Designing a minibinder for a Traorella FMN-binding protein

The surface this binder covers is a patchwork of helices, strands and loops, bearing charged, polar and nonpolar side chains. It belongs to an FMN-binding protein from Traorella, and the sequence shown may be a single domain. All structures and outcomes here are computed, and none is measured in an assay.

Target: MKKLSALLLALALVGCSSNTAETKSASIEYPLESGEKILVDVELDGEGLISKISIDETYKDKDGNETTKKEMKEDYGMSAIGKVEWYKQIESLEQNLVGTDGSFEVDDEGHATDEDILAGCTISLTDIEKAVEEAVAEAK

Starting binder: GEEEEDDDDDDDEEKILKAIEKIIKMKEDFKEEAKKGKATDQQVKSFKSIFRDYERDADNPLIKLLLKQLLEQ

Mutations are always in the 73-residue binder. Each mutant is compared with the parent sequence, the best design so far. The first parent has no reliable predicted position on the target.

1. Problem. What follows from I23→L in helix 1, where no contacts can yet be assigned? Solution. The prediction is essentially unchanged, and the mutant still lacks a dependable binding mode.

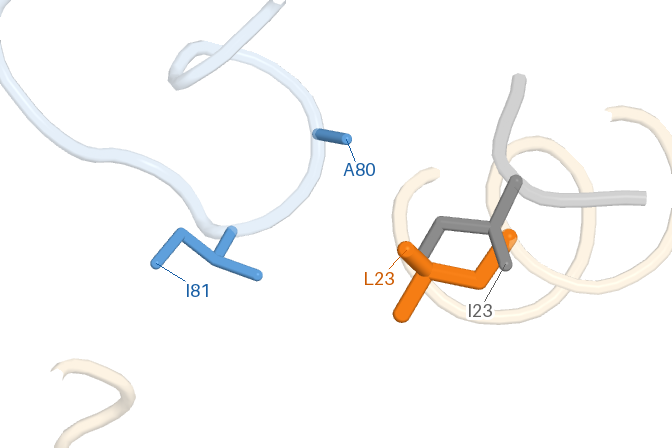
I23→L near target A80 and I81, with the old side chain gray, the new one orange and target residues blue. In every panel, a dashed line is a polar contact in that particular model; a bond that most other predictions lack is treated as absent in the text.

2. Problem. E33, in helix 1, has no established partner either. Does the charge reversal E33→R matter? Solution. The score stays about level. Placement remains uncertain, and the starting sequence stays the parent.

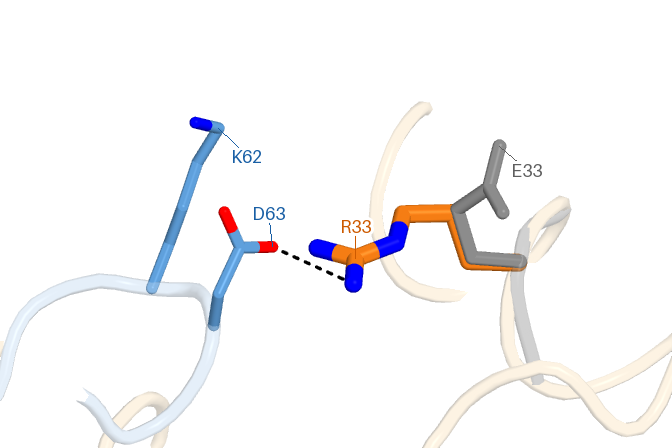
E33→R near target K62 and D63, with the old binder overlaid on the new pose.

3. Problem. How does R56→H fare, at a helix 2 position with no defined contacts? Solution. The mutant is a better predicted binder and becomes the parent sequence. An interface emerges, with H56 hydrogen bonding to the backbone of target E109 and S124 and resting against target H111, I123 and S124. A compact ring may suit these loops better than a long, charged arginine.

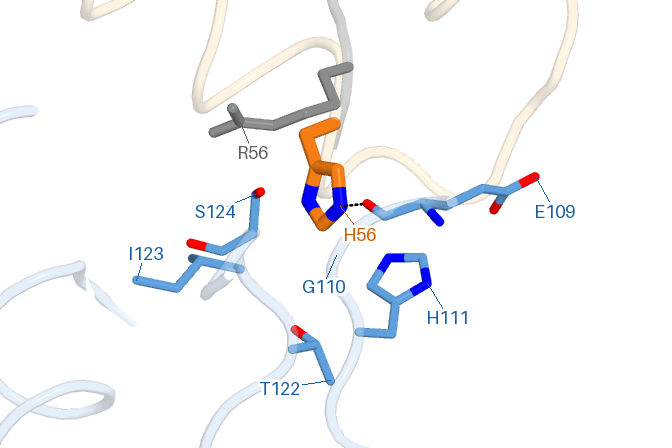
R56→H with target E109, H111, I123 and S124.

4. Problem. D57, in helix 2, lies against target M78, K83, T122 and I123 and hydrogen bonds to target Q89 and T122. What does D57→N do? Solution. It comes out behind in the prediction. Asparagine loses target K83 and Q89, and binder Q43 and H56 each lose a contact. Negative charge probably helps beside that lysine.

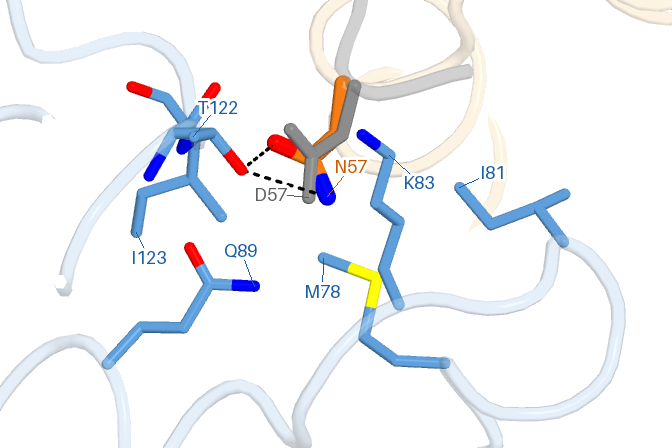
D57→N with target M78, K83, Q89 and T122.

5. Problem. S46, in helix 2, hydrogen bonds to target E36 and sits against target Y59 and K60. What is the effect of S46→R? Solution. The mutant is far inferior by the score and has no reliable placement. Arginine is probably too bulky here, and target K60 may repel it.

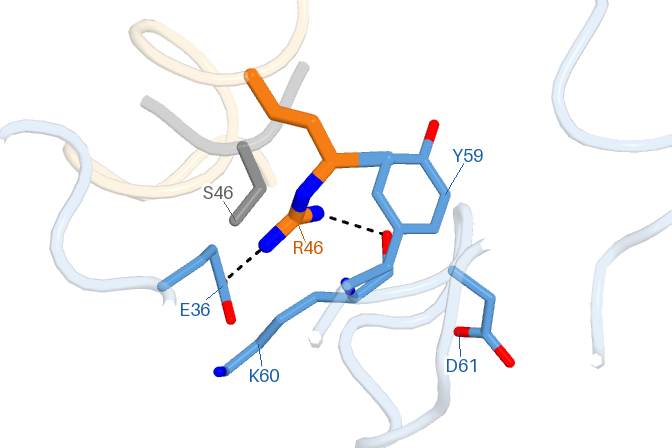
S46→R with target E36, Y59 and K60.

6. Problem. A19, in helix 1, grazes target A80, while loop residue D59 forms a salt bridge with target K83. How do A19→E and D59→S perform together? Solution. They give a much poorer predicted binder with no settled pose. Removing the salt bridge is a plausible cause, though the new glutamate could also contribute.

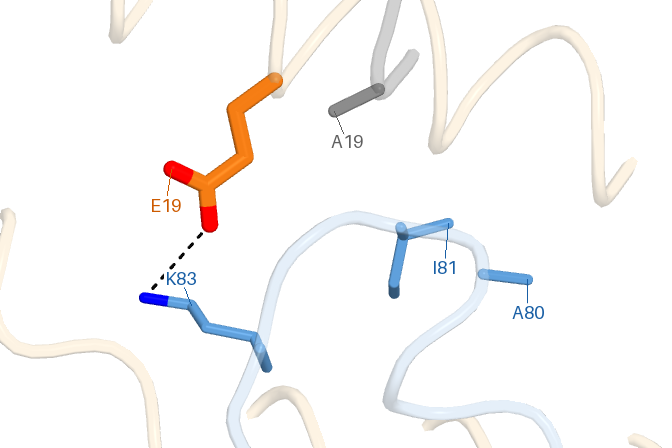
A19→E with target A80, I81 and K83.

7. Problem. In helix 2, K45 leans on target S34 and F47 brushes target Y59. What happens with K45→R and F47→M? Solution. The pair falls far behind in the prediction, and the docking becomes uncertain. These modest contacts do not explain so large a loss.

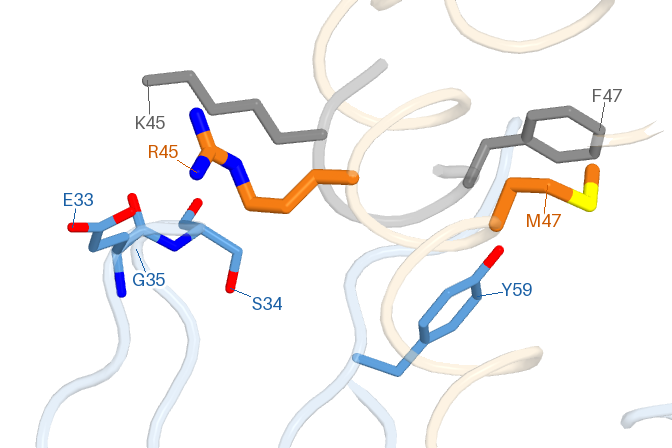
K45→R and F47→M near target S34 and Y59, overlaid on the parent's pose.

8. Problem. I23 just reaches target I81, and K45 rests on target S34. How does I23→V with K45→Q compare? Solution. By the score it is greatly inferior, with no trustworthy pose. Losing the lysine may matter, but so may shortening a nonpolar side chain between the helices or at the interface.

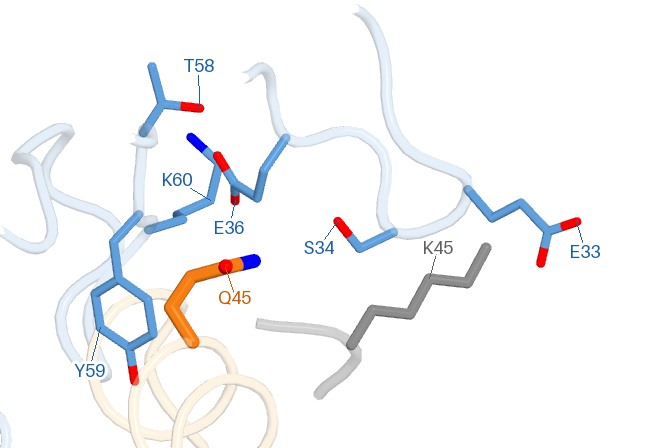
K45→Q near target S34 and E36, overlaid on the parent's pose.

9. Problem. K45→D reverses the charge beside target S34, and D57→E lengthens the acid bonded to target Q89 and T122. What results? Solution. Predicted binding is much poorer, and no clear interface survives. Either mutation could be responsible, although charge alone may not suffice at binder position 57.

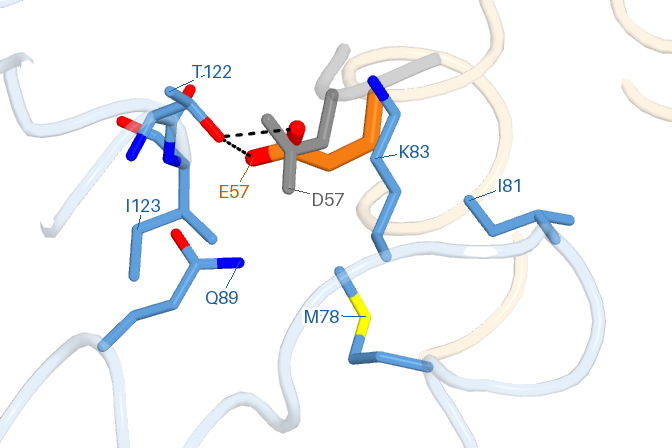
D57→E with target K83, Q89 and T122.

10. Problem. In helix 2, Y54 hydrogen bonds to the backbone of target Y76 and G77 and also touches target M78 and I81, while E55 has no lasting partner. What do Y54→M and E55→Y achieve? Solution. The mutant comes out far ahead in the prediction and becomes the parent sequence. M54 touches only target I81, and Y55 makes no stable contact. Binder S49 gains hydrogen bonds to target Y76, and binder S46 gains one to the backbone of target K60, while binder Q42 and Q43 lose contacts. Flexible methionine may let the helix settle differently, but neither mutation is tested alone.

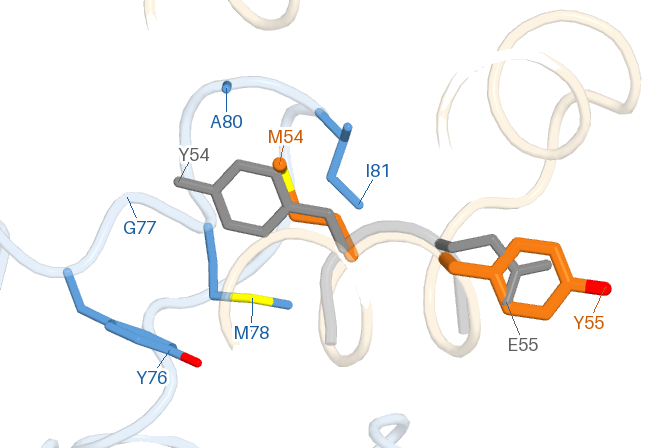
Y54→M and E55→Y with target Y76, G77, M78 and I81.

11. Problem. K22, in helix 1, lies on target A80, and D59 pairs with target K83. How do K22→L and D59→K fare? Solution. The score marks this mutant as far inferior. L22 keeps its contact, but K59 hardly reaches target K83. Replacing an ion pair with like charges is the likelier cause, though it is not isolated.

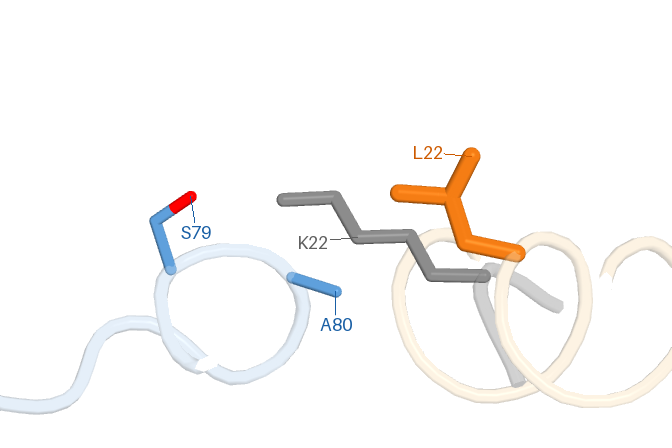
K22→L with target S79 and A80.

12. Problem. K45 contacts target S34, and M54 contacts target I81. What comes of K45→R with M54→A? Solution. This is a much poorer predicted binder, without a dependable pose. Alanine probably cannot reach the isoleucine, but K45→R also appears in mutant 7 and may share the blame.

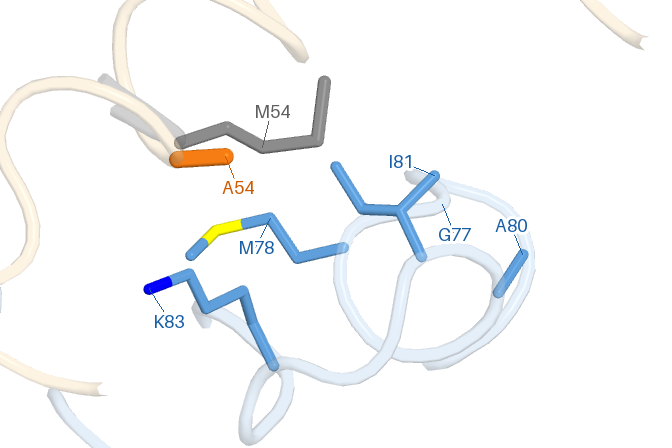
M54→A with target M78 and I81.

13. Problem. A19 lightly touches target A80 and I81. Does A19→S make a difference? Solution. The prediction hardly moves, so the parent stays. Serine hydrogen bonds to the backbone of target A80, while binder S49 loses a bond to target Y76. The two may cancel.

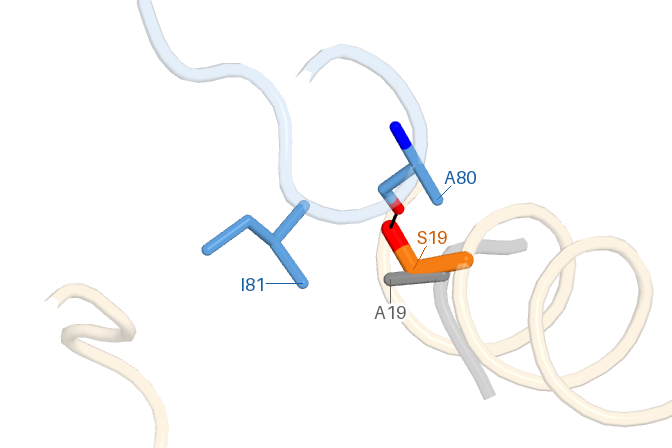
A19→S with target A80 and I81.

14. Problem. F47 skims target Y59, and D57 sits among target M78, K83, Q89, T122 and I123. How do F47→Y and D57→Q compare with the parent? Solution. The mutant is inferior by the score. Y47 touches target K62 and bonds through its backbone to target Y59. Q57 keeps the hydrogen bonds and adds one to target T122's backbone, but loses target K83, and binder S49 loses a bond to target Y76. As in mutant 4, the missing charge may matter, though F47→Y clouds the comparison.

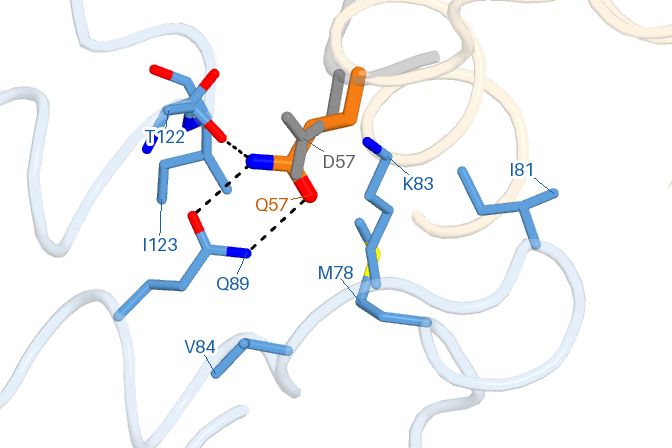
D57→Q with target K83, Q89 and T122.

15. Problem. What does K45→A alone do to the residue resting on target S34? Solution. It comes out behind in the prediction, although alanine still touches that serine. Binder F30 and S46 each lose a contact, while binder Q42, S46 and D53 each gain one. These shifts give no clear explanation, but every mutant lacking this lysine scores lower.

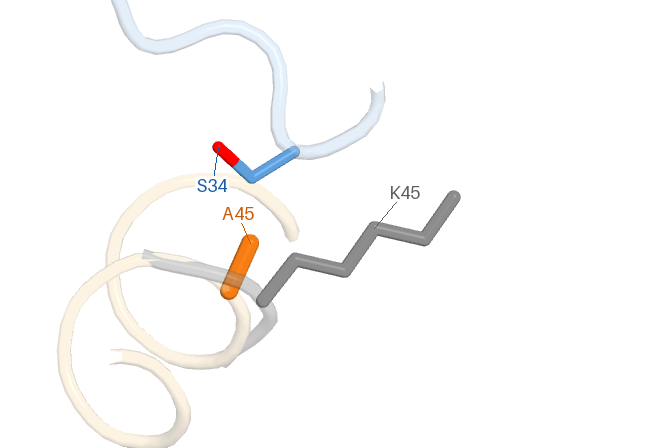
K45→A with target S34.

16. Problem. K18, in helix 1, has no persistent target contact. What is the effect of K18→E? Solution. Predicted binding is about the same, and the parent is retained. Glutamate also finds no partner, so the position is probably too distant to matter.

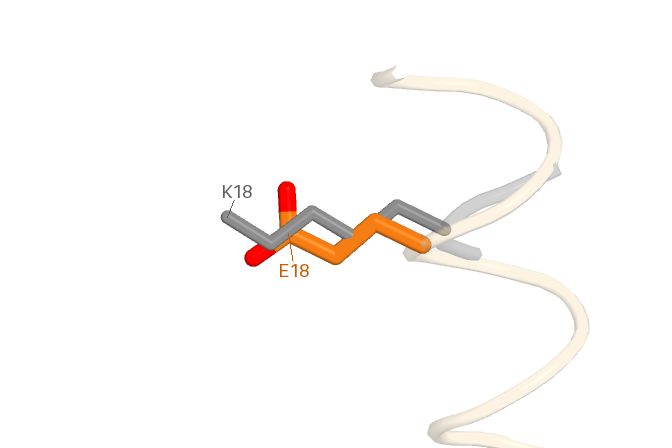
K18→E, with no target residue close enough to draw.

17. Problem. F30, in helix 1, lies against target K62. How does F30→G fare? Solution. The mutant drops far behind in the prediction and loses its defined pose. Glycine removes the ring that covers the lysine's hydrocarbon stem and may also destabilize the helix.

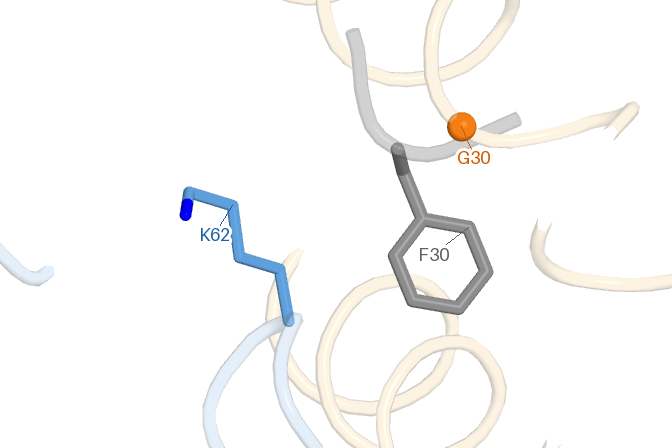
F30→G near target K62, overlaid on the parent's pose.

The best design is mutant 10, carrying R56→H, Y54→M and E55→Y. It is a far better predicted binder than the start, with a confidently modelled interface.

Final binder: GEEEEDDDDDDDEEKILKAIEKIIKMKEDFKEEAKKGKATDQQVKSFKSIFRDMYHDADNPLIKLLLKQLLEQ

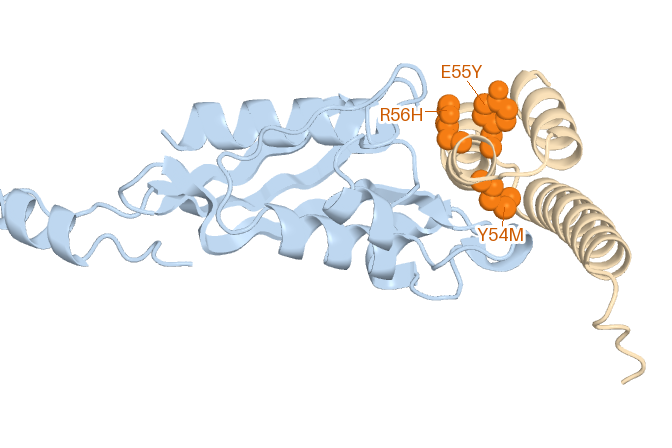
The final complex, with the target pale blue, the binder pale orange and side chains that differ from the start as orange spheres.

The predictions favor an interface carried mainly by binder helix 2. They favor a small polar S46 beside target E36 and K60, histidine at 56 by target H111 and S124, and acidic D57 and D59 near target K83. Binder S49, I50 and D53 gather around target Y76, with D53 also pairing with target K69, though none of the three is varied. Nonpolar M54 against target I81 is favored in combination with Y55, as are lysine at 45 and aromatic F30 against target K62.

The predictions disfavor arginine at binder positions 46 and 56, glycine at 30, neutral amides at 57 and replacing K45. Paired mutations also caution against losing the acid at 59 or shrinking M54. Binder position 18 tolerates a charge reversal, and position 19 accepts serine.